# A nanobody against a Sphingomonas FMN-binding regulator

This site asks a binder to cover small, nonpolar side chains interspersed with polar and charged ones. Alanines, a phenylalanine and a leucine lie among arginines, an asparagine and threonines, spread over helices, loops and a strand. Covering nonpolar surface is generally favorable, but a polar group that loses its water needs a new partner.

The target is an FMN-binding negative transcriptional regulator from Sphingomonas, possibly one domain of it: MHPNPAFRWIDDPALRAFISNASFAIIAIVVEGRVMTAQAPLVFDAEGNPAFHLARANPVVPHLDGGPVLATILGEHGYISPDWYGTADQVPTWNYRLVEIEGVARRLDEAGLIDQLDRLSATQEALLAPKTAWTREKMAPARFGAMTRAITGFAIEAATIRGTAKLGQNKSAAEAAGAIAGLRALGRHALAAEMETAR

The starting binder is a 120-residue nanobody (VHH): QVQLQESGGGLVQPGGSLRLSCTASESGDYIASMGWYRQISGKERELVARINLIYSSIDYSDSVKGRFTITRDNTKNTVYLQMNSLKRGDTAVYYCNAIIFRNYILKHIWGQGTQVTVSS

Predicted starting complex, target first:
């Protein structure tokens, strides 16, 4: 996490909504001193635990159950030129939004895996309104069964959720406006909008 | 649960302007986005404009870009749709929409709709 308190993002409902919306995480574990990673979207289960699934052949799968895990979700991010601030003695930096989820992985049984799949599709399909949501009822039962045999589900229990929003909050209004204009000139409209909202 | 209250519809001549507002009730639900959809008679409901309240990103349909502007008043949990240079083809029922985070799931909430009629 970034050490500056000005960039700490502690609004728990916003952090959880961010996780559900952005969803795609890098999942890291340590095995015998070696860092291993996997990538998967997260969704919360009914108890509020972040949950994911991986291909059964993924090399991290045999090491996950019962072990510590760190999942990270990177949001909007980008380079900020010191020239954009319009003041002297500025340094180059990267602005970004990021969430870290730290806890203990637990393997899901079949019912838990199916619940994770259903919650993930429902959450993502909700973002596609007004389209009628896809559900697994559109799949043949045999095809769904084959898919679930090829994957393994996990929940992250006892999770601590921490956020960073480094968006130029420490700059003057004029300095931030200069950086926002620089980003918009490059077509970086999403990051520019986040800097505007953070003020 | 969140309820949405819309206002501002009506009858206007081509080239005119209207401003819609939508206020989300206080409830305890986290609101992840707010926006406007419309249903033109005989067609499916379509996106007009939406603000993602987590990232502050804004989406417009191509048919309204440059003519419509969505804004938010954070202090009142309200979004506005400024509709300029209205055309007869903008005649529709306009629905406020919110995506809320409830019971760890994102869900849509819809307003009752307000009629906008562009006619001479």
């Amino acid at each position: 996490m970034h050490p500056n308190p000005a960039f700490r993002w502690i609004d728990d409902p916003a952090l959880r909504a961010f996780i559900s919306n952005a969803s795609f995480a890098i999942i890291a574990i340590v095995v015998e001193g070696r860092v291993m990673t996997a990538q998967a979207p997260l969704v919360f289960d009914a108890e509020g635990n972040p949950a994911f699934h991986l291909a059964r052949a993924n090399p991290v799968v045999p090491h996950l159950d019962g072990g510590p895990v760190l999942a990270t979700i990177l949001g909007e991010h980008g380079y900020i030129s010191p020239d954009w601030y319009g003041t002297a003695d500025q340094v180059p930096t990267w602005n970004y939004r990021l969430v870290e989820i730290e806890g203990v992985a637990r393997r899901l049984d079949e019912a838990g895996l199916i619940d994770q799949l259903d919650r993930l599709s429902a959450t993502q399909e909700a973002l596609l309104a007004p389209k009628t949501a896809w559900t697994r009822e559109k799949m043949a039962p045999a095809r769904f069964g084959a898919m679930t045999r090829a994957i393994t589900g996990f929940a992250i229990e006892a999770a601590t959720i921490r956020g960073t929003a480094k968006l130029g909050q420490n700059k003057s209004a004029a300095e931030a406006a200069g950086a926002i204009a620089g980003l918009r000139a490059l077509g970086r409209h999403a990051l520019a909008a986040e800097m505007e909202t953070a003020r | 649960q969140v309820q949405l209250q819309e206002s501002g519809g009506g009858l206007v001549q081509p080239g005119g302007s209207l401003r819609l507002s939508c206020t989300a009730s206080e409830s305890g639900d986290y609101i992840a986005s707010m926006g406007w959809y419309r249903q033109i008679s005989g067609k499916e409901r379509e996106l007009v404009a939406r603000i993602n309240l987590i990232y502050s990103s804004i989406d417009y349909s191509d048919s309204v870009k440059g003519r419509f502007t969505i804004t938010r008043d954070n202090t009142k949990n309200t979004v506005y749709l400024q509709m300029n240079s209205l055309k007869r083809g903008d005649t529709a029922v306009y629905y406020c929409n919110a995506i809320i985070f409830r019971n760890y799931i994102l869900k849509h909430i819809w307003g009752q709709g307000t009629q906008v009629t562009v006619s001479s």

All structures and binding effects described here are computed, and none has been measured. Residues are numbered sequentially along each chain, without an antibody numbering scheme. Every substitution is in the binder, and each mutant is built on and compared with the current lead.

## CDR3 between two helices

L106F is predicted to give a better binder. The CDR3 leucine lies against target S20 on one helix and T123 and L127 on another. Phenylalanine keeps these contacts and also reaches target N21, while the backbone of binder I54 gains a hydrogen bond to target R97. The broader ring probably fills the space between the helices more completely. This mutant becomes the current lead.

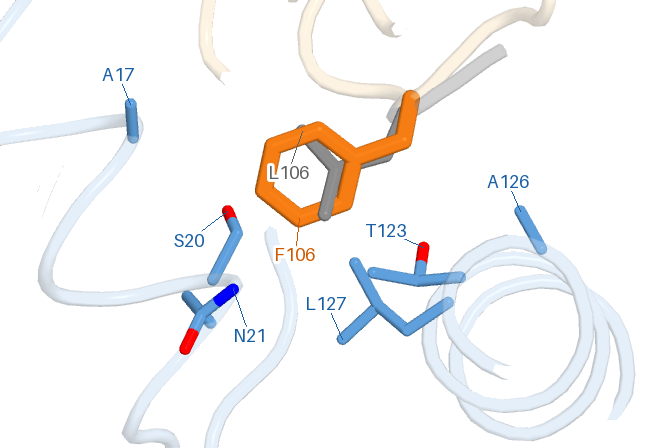
L106F near target S20, N21, T123 and L127, with the old side chain in gray, the new one in orange and target residues in blue. These views use one predicted model apiece and draw its polar contacts as dashes; the description keeps to bonds found in a majority of the models.

## CDR2 and neighboring CDR1

According to the prediction, S56Y leaves the binder about as good at holding the target. The CDR2 serine touches target A193 and hydrogen-bonds to T197. Tyrosine rests on A193, E194 and T197 without that bond. Binder R45 also leaves target P130, and binder Y55 loses its bond to target N21. The added packing may simply offset these losses, and serine stays.

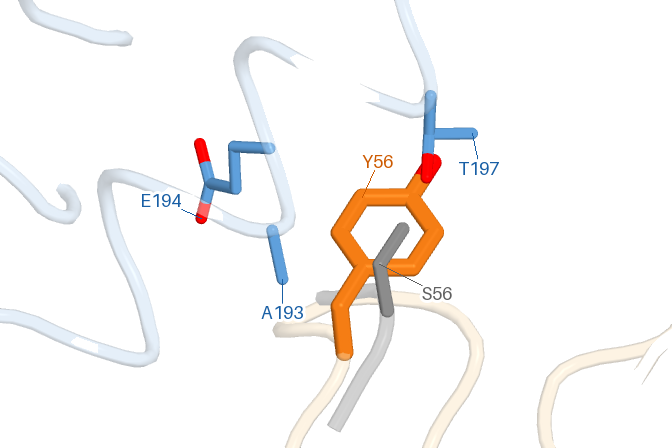
S56Y beside target A193, E194 and T197.

Next comes Y55V, which greatly helps predicted binding. The CDR2 tyrosine packs against target F18 and N21 and hydrogen-bonds to N21 and the backbone of A22, whereas valine only grazes N21, R97 and E194. New hydrogen bonds appear elsewhere, from binder N52 to target N21 and from binder R50 to the backbone of target A129, although binder H108 stops packing on A129. The smaller residue may let its neighbors settle into better positions, so a side chain rich in contacts can still be a liability. V55 is carried forward.

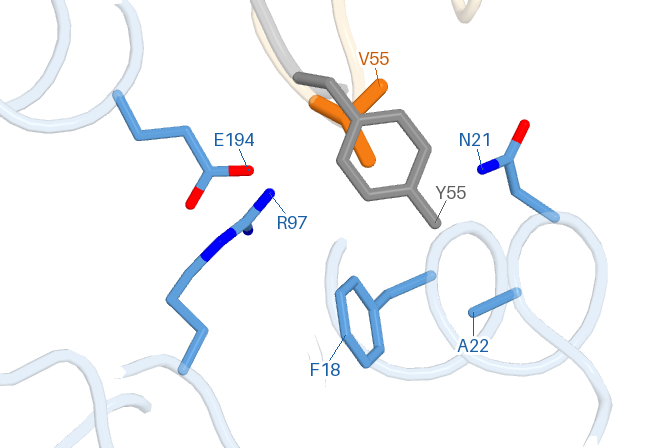
Y55V among target F18, N21, A22, R97 and E194.

V55H yields what is expected to be a worse binder. In place of valine's light touch, histidine packs on target F18 and hydrogen-bonds to N21 and E194, but the bond from binder N52 to N21 disappears. Tyrosine and histidine both engage N21 and both fare worse than valine, suggesting that a polar ring here competes with a more favorable arrangement. Valine stays.

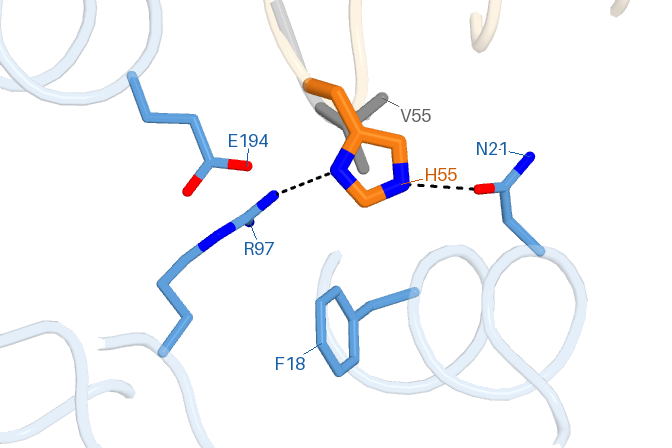
V55H among target F18, N21, R97 and E194.

The prediction finds S33N neither better nor worse at holding the target. This CDR1 serine has no consistent target contact, and asparagine just brushes target L127. The position appears too peripheral for this small polar exchange to matter, and the lead is unchanged.

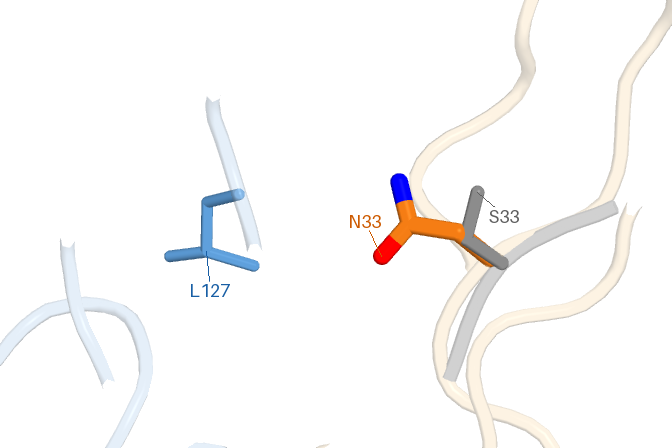
S33N near target L127.

I54Y, in CDR2, hurts modelled binding. Isoleucine sits on target A17, F18 and N21. Tyrosine keeps those contacts, adds A14 and hydrogen-bonds to N21. The backbone bond to target R97 shifts to binder V55, which now packs on R97 and E194. Meanwhile, binder N52 loses its bond to N21, and binder R50 and Y37 lose, respectively, a bond and packing at target A129. As at position 55, a polar ring seems to disturb more than it contributes. Isoleucine is retained.

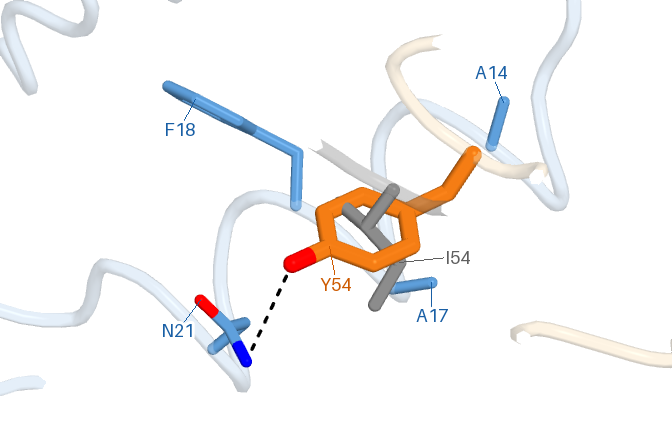
I54Y against target A14, A17, F18 and N21.

## CDR3 along the helices and the strand

F101A is predicted to be a far worse binder. The CDR3 phenylalanine covers target R16, A17 and S20, while alanine scarcely reaches A17. Binder I99 gains packing on target L127, and binder H108 on A126 and A129, but this does not compensate. The ring probably anchors the loop to the helix, and it is kept.

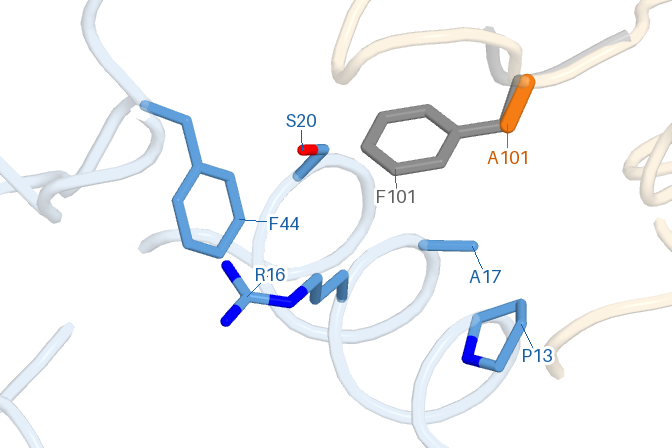
F101A beside target R16, A17, S20 and F44.

By the prediction, Y104N makes little difference to the binder's hold. The CDR3 tyrosine contacts target R16 and the strand residues F44 and G48, and asparagine keeps only F44. The ring's extra coverage therefore seems to contribute little. The current lead keeps tyrosine.

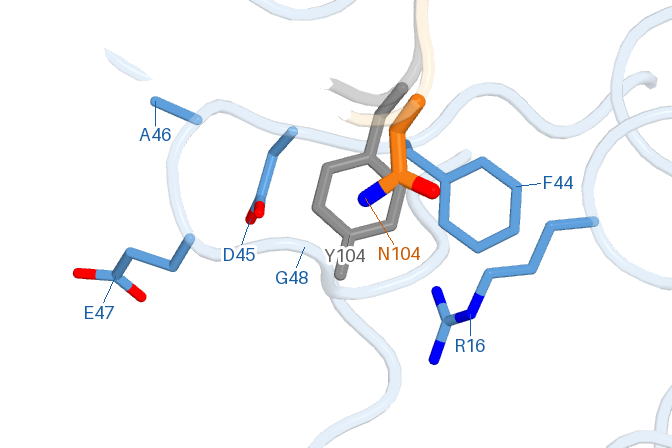
Y104N near target R16, F44 and G48.

F101D severely hurts predicted binding. Aspartate makes only glancing contact with target R16 and A17, where phenylalanine covers both along with S20. Binder I105 gains packing on target R119 and binder H108 on A126, but binder I54 loses its backbone bond to target R97. A carboxylate might seem suited to R16, yet no salt bridge appears, and a short charged group is probably a poor cover for this patch. The substitution is dropped.

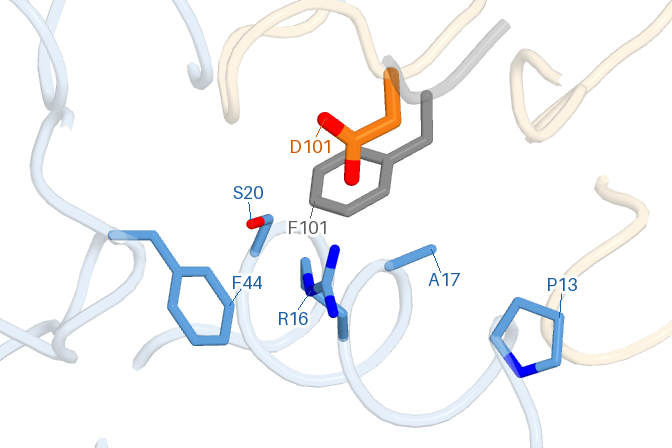
F101D beside target R16, A17 and S20.

F101R also gives a far worse binder in the computation. The mutant cannot be placed reliably on the target, so nothing can be said about what replaces the ring's contacts with target R16, A17 and S20. Repulsion from R16 is possible, but the simplest inference from alanine, aspartate and arginine together is that this position needs a large nonpolar surface. F101 stays.

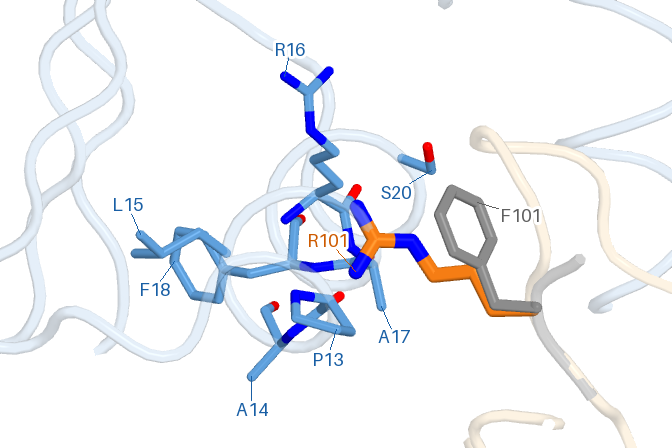
F101R laid onto the earlier design's pose, beside target R16, A17 and S20.

According to the prediction, F106T makes the binder much worse at holding the target. Phenylalanine spans target S20, N21, T123 and L127, while the threonine mutant has no dependable binding geometry. The order of phenylalanine, then leucine, then threonine suggests that nonpolar bulk is needed to bridge these helices. F106 is retained.

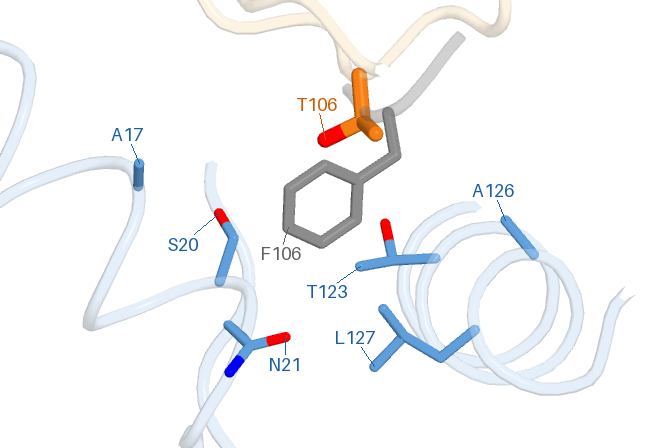
F106T near target S20, N21, T123 and L127.

Turning to the end of CDR3, H108N helps predicted binding. Histidine and asparagine both hydrogen-bond to the backbone of target A126, so the direct contact does not explain the gain. Elsewhere, binder I99 packs on target L127, binder I105 packs on T123, and the backbone of binder N103 bonds to target R119, while binder R50 loses its bond to A129. The smaller amide may let CDR3 lie closer along this helix. This mutant becomes the current lead.

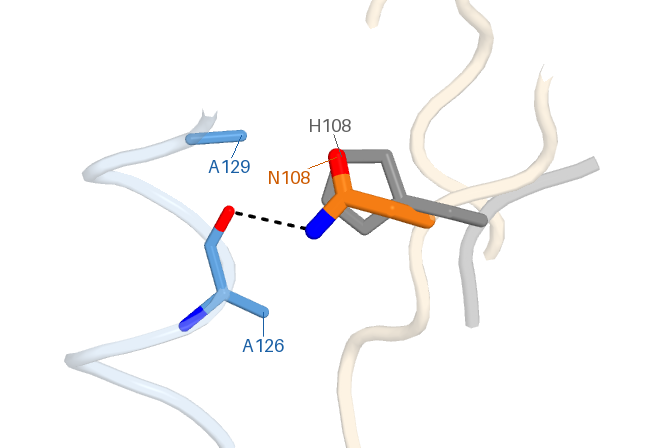
H108N beside target A126 and A129.

Y104K is expected to be a worse binder. Lysine keeps tyrosine's contacts with target F44 and G48, gives up R16, and both touches A46 and bonds to its backbone. The contacts of binder N103 with target R119 and binder I105 with T123 are lost. Since asparagine is tolerated on an earlier lead, losing the ring is an unlikely explanation. A positive charge near target R16 and R119 may instead displace the loop. Tyrosine stays.

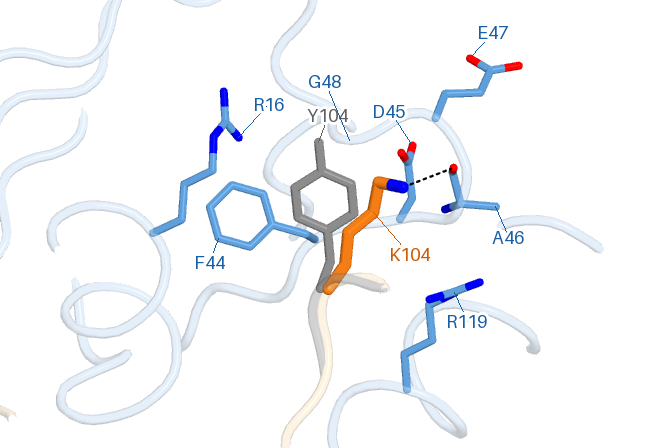
Y104K among target R16, F44, A46, G48 and R119.

The prediction rates Y104F about equal to the current lead at holding the target. Phenylalanine retains the packing on target R16, F44 and G48 and extends it to A46 and E47. The hydroxyl appears dispensable, consistent with a position that accepts varied uncharged side chains. The lead is unchanged.

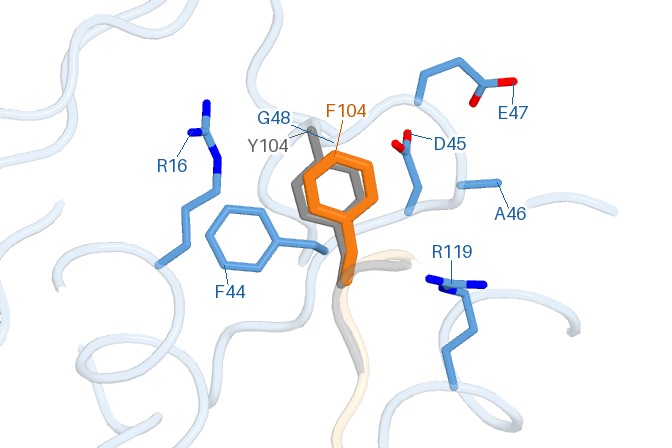
Y104F among target R16, F44, A46, E47 and G48.

I99Y, near the start of CDR3, greatly hurts modelled binding. Isoleucine packs on target L127. Tyrosine keeps that contact and adds A126 and a hydrogen bond to the backbone of T123. In CDR2, however, binder N52 loses its bond to target N21 and binder S56 lifts off A193 and E194, though binder V55 gains packing on E194. The longer side chain may act as a wedge that shifts the whole binder. Isoleucine is kept.

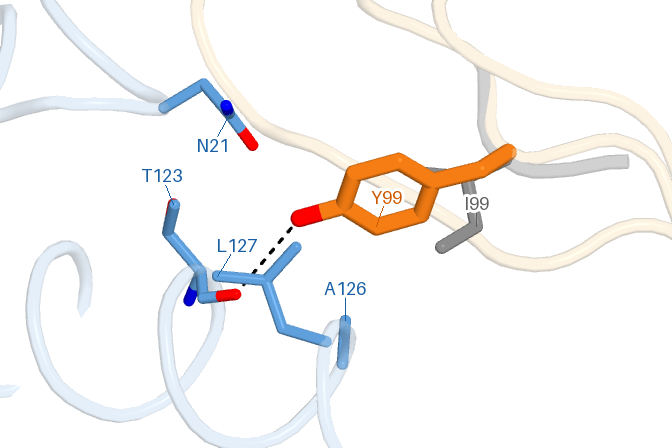
I99Y near target N21, T123, A126 and L127.

## CDR1 on the N-terminal helix

Y30P is predicted to give a worse binder. The CDR1 tyrosine lies across target P13, A14 and A17, whereas proline reaches only P13 and A14. Binder I105 also loses its packing on target T123. Shorter reach, proline's restricted backbone or both may be responsible, and tyrosine stays.

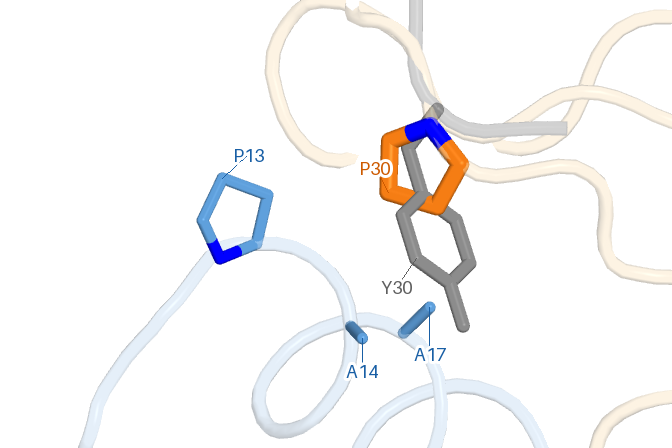
Y30P against target P13, A14 and A17.

## The complete interface

The best design overall is L106F+Y55V+H108N, which is predicted to bind far better than the starting nanobody and has a confidently modelled interface.

Its sequence is: QVQLQESGGGLVQPGGSLRLSCTASESGDYIASMGWYRQISGKERELVARINLIVSSIDYSDSVKGRFTITRDNTKNTVYLQMNSLKRGDTAVYYCNAIIFRNYIFKNIWGQGTQVTVSS

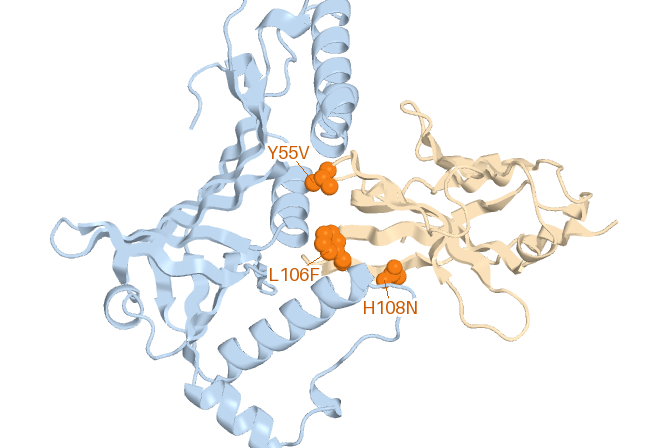
The final complex, with the target in pale blue, the binder in pale orange and the side chains that differ from the start as orange spheres.

## What the target wants

The predictions favor large nonpolar side chains at binder positions 101 and 106. F101 covers target R16, A17, S20 and F44, and F106 bridges S20 and N21 to T123 and L127. Small or charged residues at 101 and threonine at 106 carry heavy predicted penalties.

Around these anchors, the predictions favor compact residues: isoleucine at binder 54 against target A17, F18 and N21, valine at 55 against F18, isoleucine at 99 against L127, and asparagine at 108 bonding to the A126 backbone. Tyrosine is preferred to proline at binder 30, while positions 33, 56 and 104 tolerate the uncharged replacements tried.

The choices to avoid are lysine at binder 104 and the polar rings tried at 54, 55 and 99. These rings make hydrogen bonds of their own, yet each comes without the bond between binder N52 and target N21 and with weaker predicted binding. On this target, a new contact is best judged together with what it displaces.